User: The target is Lipocalin-like domain-containing protein, from Sordariomycetidae. Its sequence, which may be one domain of the protein, is: MVNITGIWNLVSFNIYVNGTSVRQPNGPNPLGKAVIMPQYISFHITTPESAVPLPNETRWRNGADHDIAEIARPFVSYCGRWTAAYLGEQLQLTTAIDVSLDPSWKQRPQRRNVSFVEENGRTYMLLMPVSSLAPTNPGEVSVLKWEKEIS
The binder is a 63-residue minibinder, and its starting sequence is: SSDEGLSDEDIRFIIAVLEEIVEEAKAQGISNERIAKNLEDQLSQVKNKRLISAIKAMLKQVQ

The two are predicted to dock like this:
Amino acid sequence: MVNITGIWNLVSFNIYVNGTSVRQPNGPNPLGKAVIMPQYISFHITTPESAVPLPNETRWRNGADHDIAEIARPFVSYCGRWTAAYLGEQLQLTTAIDVSLDPSWKQRPQRRNVSFVEENGRTYMLLMPVSSLAPTNPGEVSVLKWEKEIS
Amino acid sequence: SSDEGLSDEDIRFIIAVLEEIVEEAKAQGISNERIAKNLEDQLSQVKNKRLISAIKAMLKQVQ
């Protein structure tokens, strides 16, 4: 059984068409953390540009509307109960959402195809949205590459 | 790390997901042998008695 529990760091977020990366929604150095426990999962993803504090220690909720939007729009955050099961030979991760920045995600479970690649002696987990709720256009495949935190 | 303490809601969620996956596998033409193998692998990892019972019932439907 493939064990996905652990703390994972986001390495890349690419959108592919016919195997070629055509966009990086969070740029070349995305920020992301996944905490996967045996019965619970939590994801937090943003961009370095959005992770810059407002001037004078201003709390982001006290910022101008455009500043708040720039912080919030790139942010993906959700948590919930999960289970993993194979559809044929494809491992699928299904999450029942408790809390999500995007409230529409609570309406249906979120599914991701899970696969693993080995590169330079390190294992990376690839998560790919697989439902009609995927945030990409038809013909596009979103791939989020995660590296397990060592220690 | 044990599934023995899962709530009713969590158990129903897991069962619903497994049932959906079995139905989708059949619709995609995945063999009953592969579906059963995946369910057997799942069964080996669960300790919750309600999950065990549900997975065994799904196995009977595809074997």
């Amino acid at each position: 059984m493939v064990n996905i529990t652990g703390i994972w760091n986001l390495v890349s977020f690419n959108i592919y068409v016919n195997g070629t990366s055509v966009r990086q929604p969070n740029g070349p150095n995305p920020l992301g953390k996944a905490v996967i426990m045996p019965q619970y999962i939590s994801f937090h993803i943003t961009t370095p540009e959005s992770a810059v504090p407002l001037p004078n220690e201003t709390r982001w909720r006290n910022g101008a509307d455009h500043d708040i939007a720039e912080i919030a729009r790139p942010f993906v955050s959700y948590c919930g109960r999960w289970t993993a099961a194979y559809l044929g030979e494809q491992l699928q991760l299904t999450t029942a959402i408790d809390v999500s920045l995007d409230p529409s995600w609570k309406q249906r479970p979120q599914r991701r195809n899970v696969s693993f690649v080995e590169e330079n002696g390190r294992t990376y987990m690839l998560l790919m949205p697989v439902s009609s709720l995927a945030p990409t256009n038809p013909g596009e495949v979103s791939v989020l590459k995660w590296e397990k935190e060592i220690s | 790390s044990s599934d023995e303490g899962l709530s009713d809601e969590d158990i129903r969620f897991i069962i619903a997901v497994l049932e959906e996956i079995v139905e989708e596998a059949k619709a995609q033409g995945i063999s009953n042998e592969r579906i059963a193998k995946n369910l057997e692998d799942q069964l080996s990892q669960v300790k919750n008695k309600r999950l065990i019972s549900a997975i065994k019932a799904m196995l009977k439907q595809v074997q």
Everything said here about structure and binding comes from computer prediction, not from measurement. Does binding survive tryptophan in place of Asp41, on the binder's helix 2, intact?

Reply: Yes, and it is predicted to improve. Asp41 has no steady contact with the target. Trp41 lies against the target's Met1 and Tyr86, and its neighbor Gln42 now also touches the target's Ala85, though the binder's Ile21 lets go of that same alanine. A likely reason is that a large aromatic side chain can use this greasy patch, where a small charged one could not. The edit is carried forward, so the parent sequence now has Trp41.

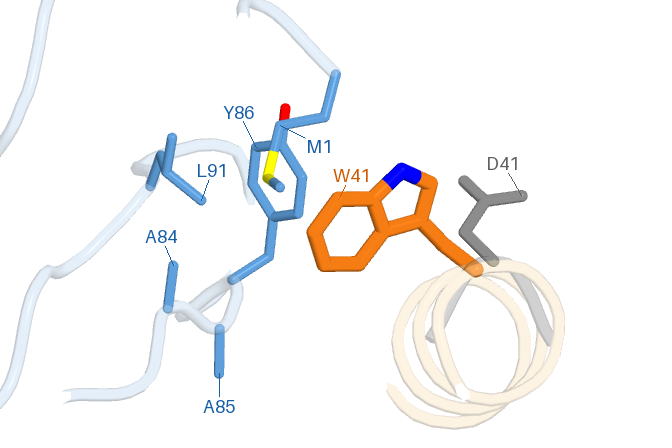
Tryptophan (orange) in place of Asp41 (gray), with target residues Met1, Ala84, Ala85, Tyr86 and Leu91 in blue. The close-ups each come from a single predicted structure, whose polar contacts are dashed; a bond that most other predictions lack is treated as absent in the text.

User: True or false: with asparagine in place of Glu24, on helix 1, the variant would outperform the parent sequence in binding the target.

Reply: False; it is predicted to underperform by a wide margin. Glu24 rests on the target's Leu87 and forms a salt bridge with the target's Arg111. Asn24 keeps only a faint touch on Leu87 and has no salt bridge. Elsewhere, the binder's Phe13 loses its contact with the target's Thr83. Asparagine is polar but uncharged, so the missing negative charge opposite Arg111 probably accounts for much of the drop. Glu24 stays in the parent sequence.

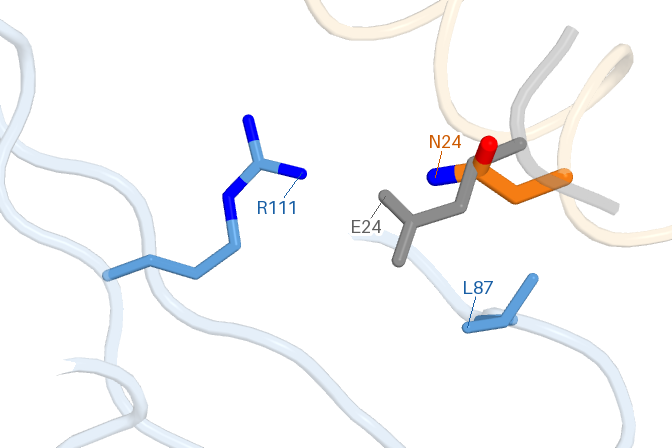
Asparagine in place of Glu24, with target residues Leu87 and Arg111.

User: What happens to binding with valine in place of Phe13, also on helix 1?

Reply: It likely goes down, and steeply. Phe13 touches five target residues: Arg81, Trp82, Thr83, Thr94 and Ala96. With Val13 the model no longer settles on a trustworthy placement, so there are no new contacts to read. Valine is much smaller and has no aromatic ring, so it probably cannot cover the same ground. The parent sequence keeps Phe13.

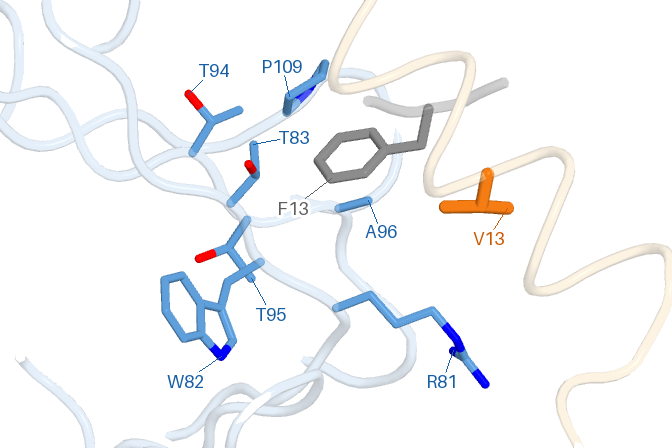
Valine in place of Phe13, with target residues Arg81, Trp82, Thr83, Thr94, Thr95, Ala96 and Pro109.

User: Say whether lysine in place of Ile21, on helix 1, raises binding.

Reply: It does, according to the prediction. Ile21 packs against the target's Leu87. Lys21 keeps that contact and adds the target's Gln92, both touching it and hydrogen-bonding to it. The binder's Trp41 also picks up the target's Leu91. One feature looks unfavorable: Lys21 sits near Arg111, which is also positive. The gain plausibly comes from a side chain long enough to lie along Leu87 and polar enough to pair with Gln92. The parent sequence now carries both Trp41 and Lys21.

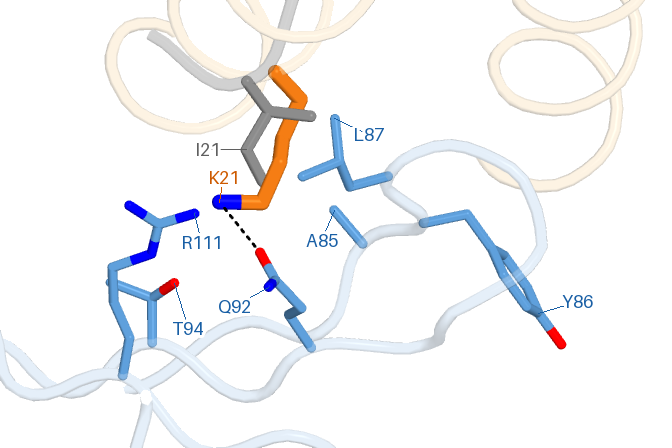
Lysine in place of Ile21, with target residues Ala85, Tyr86, Leu87, Gln92, Thr94 and Arg111.

User: What happens to binding if we go with isoleucine in place of Leu18, on helix 1?

Reply: Nothing much; it is predicted to stay roughly unchanged. Leu18 only grazes the target's Ala85, and Ile18 has no steady contact at all. The two side chains are alike in size and greasiness, which fits a flat result. Lys21 and Ile30 of the binder both lose their contact with the target's Leu87, however, and the contacts don't explain why that costs nothing. With no gain to carry forward, Leu18 remains.

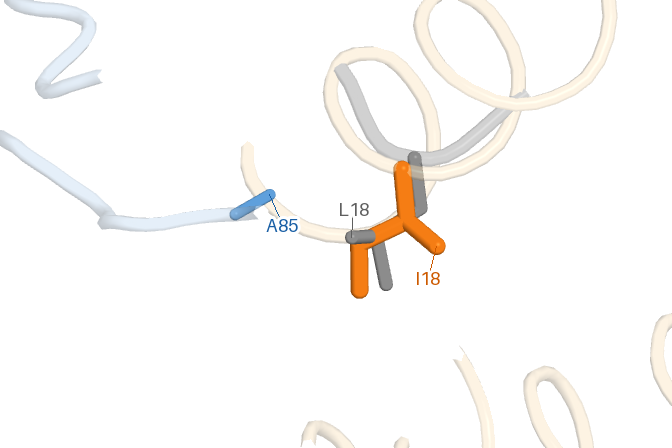
Isoleucine in place of Leu18, with target residue Ala85.

User: Does binding survive leucine in place of Glu24 intact?

Reply: No, it is expected to weaken severely. In the current parent sequence, Glu24's contact is its salt bridge with the target's Arg111. Leucine is similar in size but carries no charge, so it cannot make that bridge, and the model finds no dependable pose for the variant. As with asparagine, losing the negative charge is the likeliest culprit. Glu24 stays.

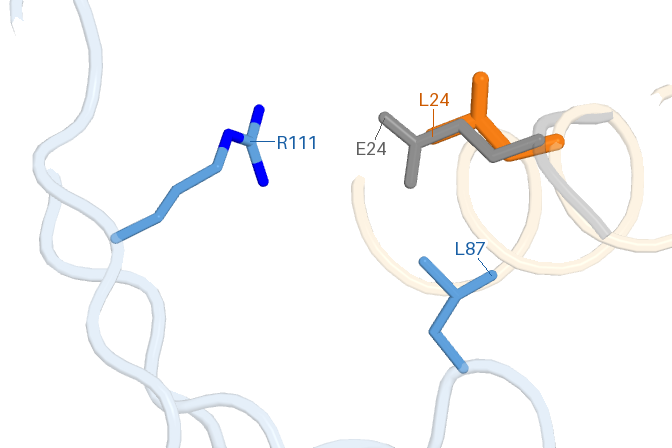
Leucine in place of Glu24, with target residues Leu87 and Arg111.

User: True or false: with lysine in place of Ala25, on helix 1, the variant would outperform the parent sequence.

Reply: False; the prediction puts it far behind. Ala25 makes only a marginal contact with the target's Leu87. Lys25 leaves the model without a pose it can stand behind, so its new surroundings can't be described. Lysine is far bulkier than alanine and also charged; either property could be the problem, and this trial alone can't separate them. Ala25 is kept.

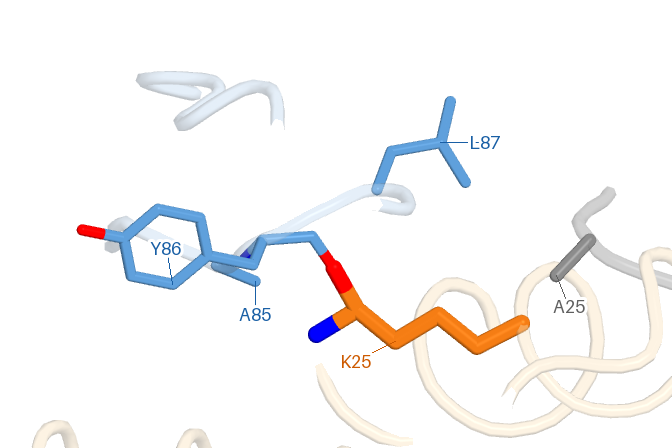
Lysine in place of Ala25, with target residues Ala85, Tyr86 and Leu87.

User: What happens to binding with isoleucine in place of Ala25?

Reply: It likely goes down, again by a lot. The starting point is the same slight touch on Leu87, and again no reliable placement emerges. Isoleucine is uncharged, so charge can't be the whole story at this position. Size is the property it shares with lysine, which suggests there is little room here for a larger side chain. The parent sequence is unchanged.

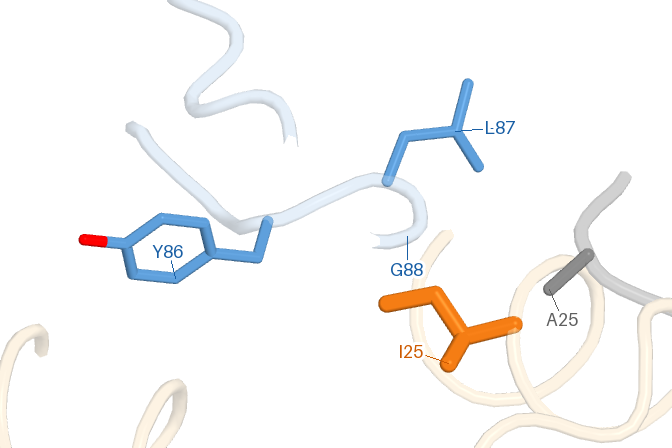
Isoleucine in place of Ala25, with target residues Tyr86, Leu87 and Gly88.

User: Say whether asparagine in place of Trp41, on helix 2, raises binding.

Reply: It doesn't; it is predicted to lower it greatly. Trp41 covers the target's Met1, Tyr86 and Leu91, whereas Asn41 just brushes Tyr86. There are some compensations: the binder's Glu20 gains a salt bridge with the target's Arg111, and its Gln45 reaches Met1. Against that, the binder's Asp10 loses its packing on the target's Arg81. The small polar side chain probably can't replace the broad greasy contact of tryptophan. Trp41 remains in place.

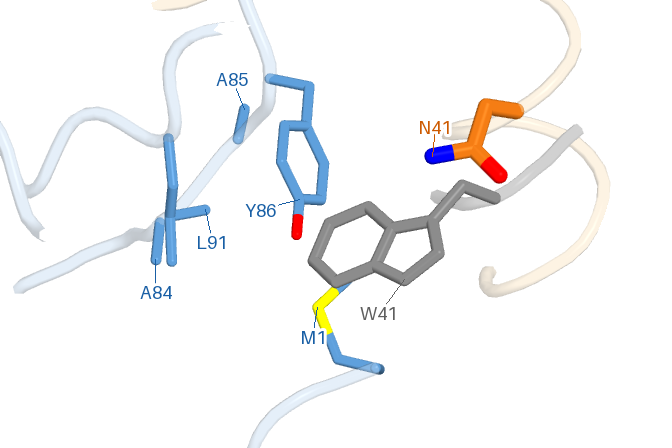
Asparagine in place of Trp41, with target residues Met1, Ala84, Ala85, Tyr86 and Leu91.

User: What happens to binding if we go with glycine in place of Ala25?

Reply: Nothing really; the prediction is about level. Gly25 grazes Leu87 just as Ala25 does. Around it, the binder's Ser1 gains the target's Pro38 and Glu20 gains a salt bridge with Arg111, while Lys21 lets go of Leu87 and Trp41 lets go of Leu91. Glycine is even smaller than alanine, so the flat result fits the idea that this spot tolerates small residues. Ala25 stays in the parent sequence.

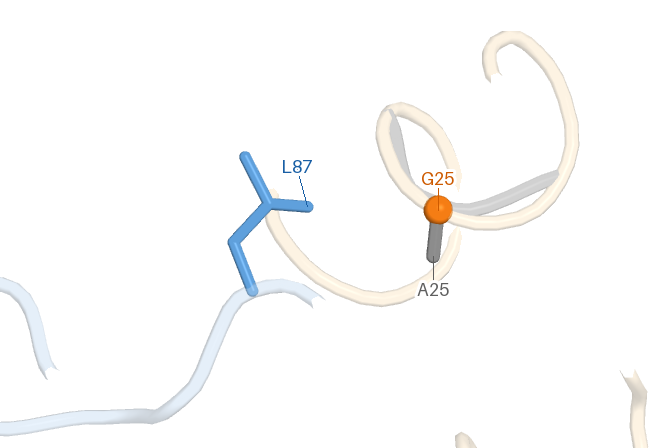
Glycine in place of Ala25, with target residue Leu87.

User: Does binding survive tyrosine in place of Arg34, on helix 2, intact?

Reply: No, it is predicted to weaken sharply. Arg34 packs against the target's Gly88 and forms a salt bridge with the target's Glu89. Tyr34 still touches both residues and hydrogen-bonds to Glu89, and the binder's Glu20 gains a salt bridge with Arg111. Lys21, though, loses Leu87. Tyrosine has no positive charge to set against Glu89, and a hydrogen bond is probably a poor substitute for the salt bridge. Arg34 is retained.

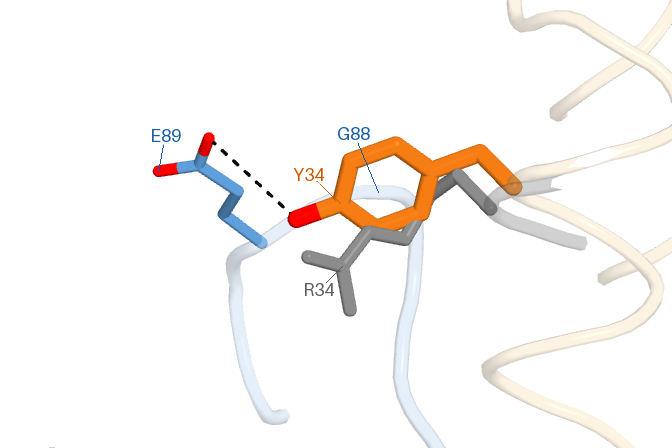
Tyrosine in place of Arg34, with target residues Gly88 and Glu89.

User: True or false: with phenylalanine in place of Glu24, the variant would outperform the parent sequence.

Reply: False; it would fall well short, by the prediction. The salt bridge with the target's Arg111 is impossible for an uncharged ring, and no convincing pose comes back. Asparagine, leucine and phenylalanine differ widely in size and greasiness, yet all lack the negative charge and all do badly here. That makes the charge the most plausible common cause. Glu24 holds its place.

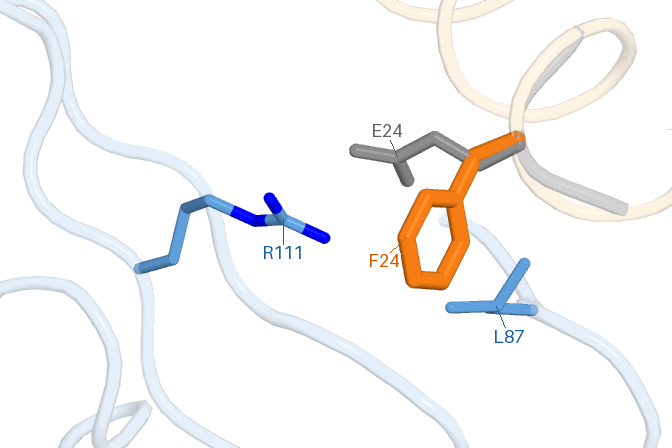
Phenylalanine in place of Glu24, laid onto the earlier design's pose, with target residues Leu87 and Arg111.

User: What happens to binding with phenylalanine in place of Leu6, in the loop before helix 1?

Reply: It likely goes down, and heavily. Leu6 packs against the target's Gln39. Phe6 is greasy too, but the model can't place the variant with any confidence. The bulkier ring may not fit where leucine does, though the contacts offer no direct evidence of that. Leu6 stays.

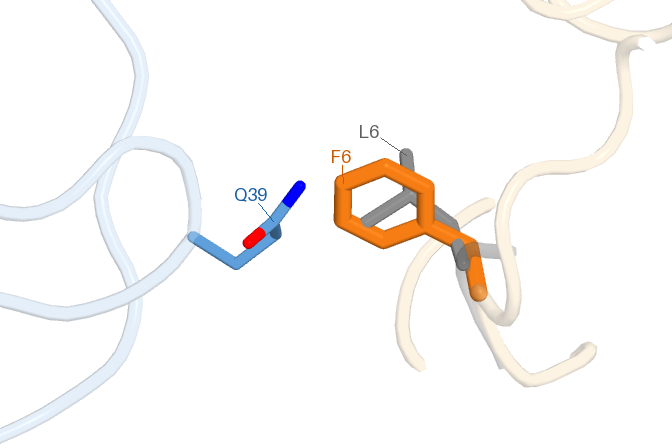
Phenylalanine in place of Leu6, laid onto the earlier design's pose, with target residue Gln39.

User: Say whether aspartate in place of Gln42, on helix 2, raises binding.

Reply: It doesn't; a large loss is predicted. The side chain of Gln42 hydrogen-bonds to the backbone of the target's Ala84 and also touches Ala85. Asp42 keeps no steady contact with the target. Aspartate is shorter and negatively charged, so it probably can't stand in for glutamine's neutral, longer side chain. The parent sequence keeps Gln42.

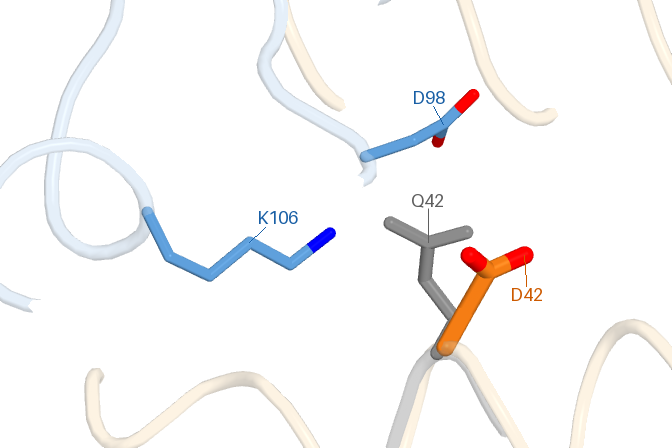
Aspartate in place of Gln42, with the old binder laid onto the new pose and target residues Asp98 and Lys106 drawn.

User: What happens to binding if we go with glutamate in place of Lys21? It would put a negative charge near Arg111.

Reply: Binding gets much weaker, by the prediction. Lys21 packs on Leu87 and Gln92 and hydrogen-bonds to Gln92, despite its like charge near Arg111. Glutamate might be expected to suit Arg111 better, yet no reliable pose appears. The contacts don't explain why; they show only that matching charges on paper isn't enough at this position. Lys21 is kept.

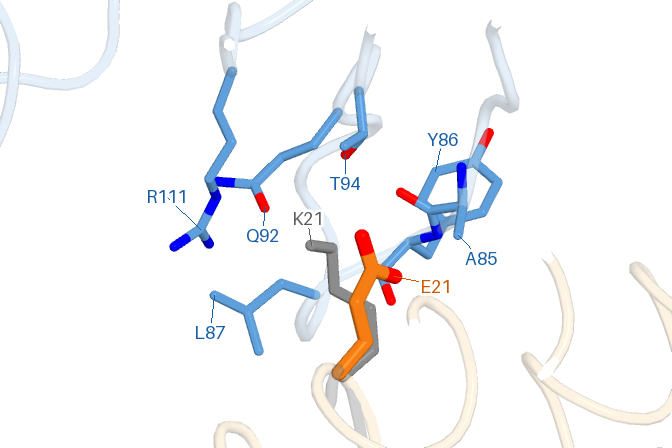
Glutamate in place of Lys21, laid onto the earlier design's pose, with target residues Ala85, Tyr86, Leu87, Gln92, Thr94 and Arg111.

User: Does binding survive leucine in place of Phe13 intact?

Reply: No, it is expected to weaken dramatically. Phe13 reaches Arg81, Trp82, Thr83, Thr94 and Ala96 on the target, and Leu13 gives no pose firm enough to compare. Leucine is larger than valine but still lacks an aromatic ring. Since both fail, greasiness alone seems insufficient, and the flat, wide ring probably matters. Phe13 remains.

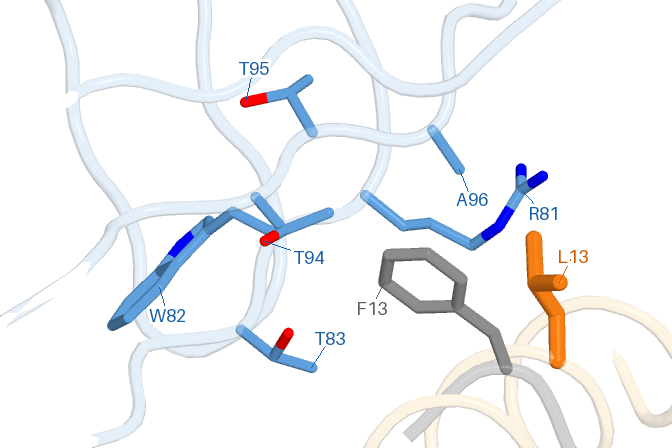
Leucine in place of Phe13, with target residues Arg81, Trp82, Thr83, Thr94, Thr95 and Ala96.

User: True or false: with phenylalanine in place of Ile30, in the loop between the helices, the variant would outperform the parent sequence.

Reply: False; the two are predicted to tie. Ile30 touches the target's Leu87 and Gly88, while Phe30 holds on to Gly88 only. Both side chains are greasy, which may be why the swap is tolerated despite the lost contact. Ile30 stays, as there is no gain to bring forward.

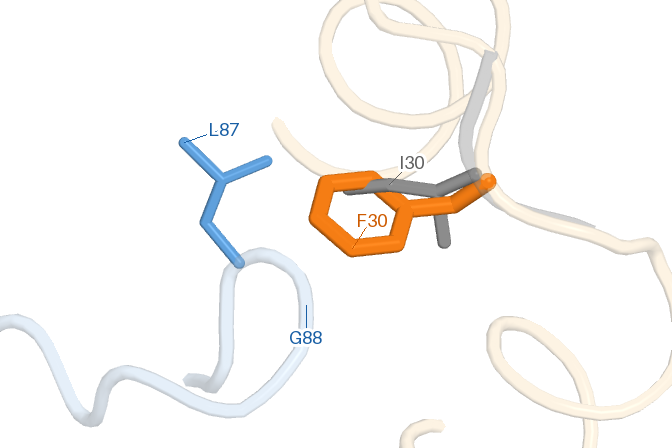
Phenylalanine in place of Ile30, with target residues Leu87 and Gly88.

User: What happens to binding with lysine in place of Glu9, on helix 1?

Reply: It likely stays put. Glu9 packs on the target's Arg81 and forms a salt bridge with it. Lys9 instead brings a like charge close to Arg81, and the binder's Trp41 loses Leu91. That ought to hurt, but the predicted change is negligible. Perhaps the neighboring Asp10, which also pairs with Arg81, covers for the loss. Glu9 stays in the parent sequence.

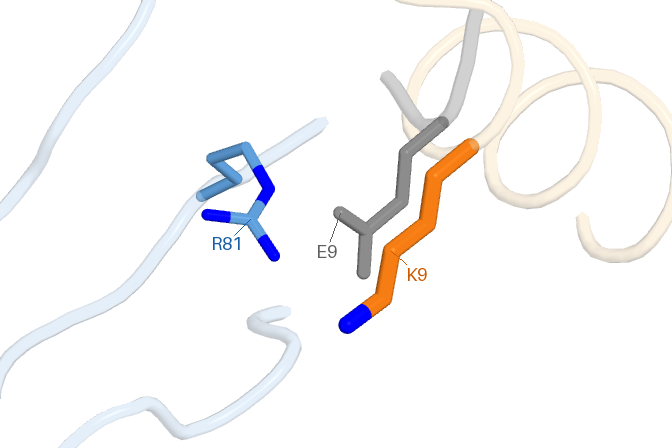
Lysine in place of Glu9, with target residue Arg81.

User: Which sequence stands as the overall best, then?

Reply: The one carrying two edits, tryptophan in place of Asp41 and lysine in place of Ile21. It is predicted to bind better than the starting sequence, and its modelled interface is confident. The sequence is: SSDEGLSDEDIRFIIAVLEEKVEEAKAQGISNERIAKNLEWQLSQVKNKRLISAIKAMLKQVQ

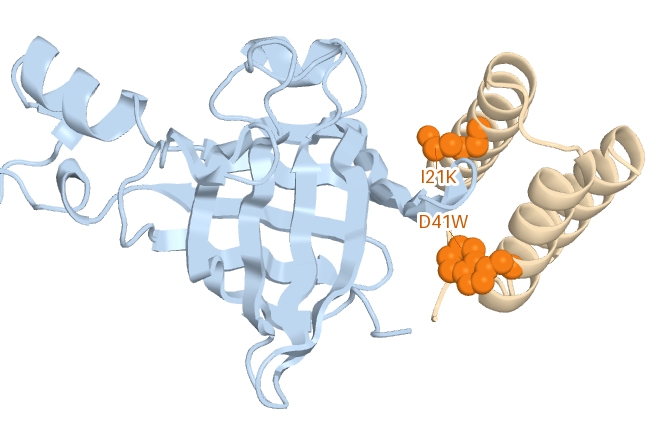
The whole final complex, with the target in pale blue, the binder in pale orange, and the side chains that differ from the start, Trp41 and Lys21, as orange spheres.

User: What does this target want from a binder?

Reply: The predictions favor a few well-matched side chains. Position 13 wants phenylalanine, lying across Arg81, Trp82, Thr83, Thr94 and Ala96; smaller greasy residues fail there. Position 41 wants a large aromatic such as tryptophan over Met1, Tyr86 and Leu91, not a small polar or acidic residue.

Charge matters at two places. Position 24 wants glutamate facing Arg111, since all three uncharged replacements do badly. Position 34 favors arginine facing Glu89, though only tyrosine is tried against it. At position 21, lysine beats both isoleucine and glutamate, probably helped by its bond to Gln92.

Position 42 favors glutamine, whose side chain reaches the backbone of Ala84, over aspartate. Position 25 should stay small: alanine and glycine tie, while lysine and isoleucine fail. Leucine is the safer choice at position 6, on the evidence of one failed swap.

Positions 9, 18 and 30 look more forgiving, at least to the single swap tried at each. The things to avoid are removing the charge that faces Arg111, trimming the aromatic residues, and adding bulk at position 25. Contact lists alone are an imperfect guide, because some variants lose contacts at no predicted cost and others gain them and still fall behind.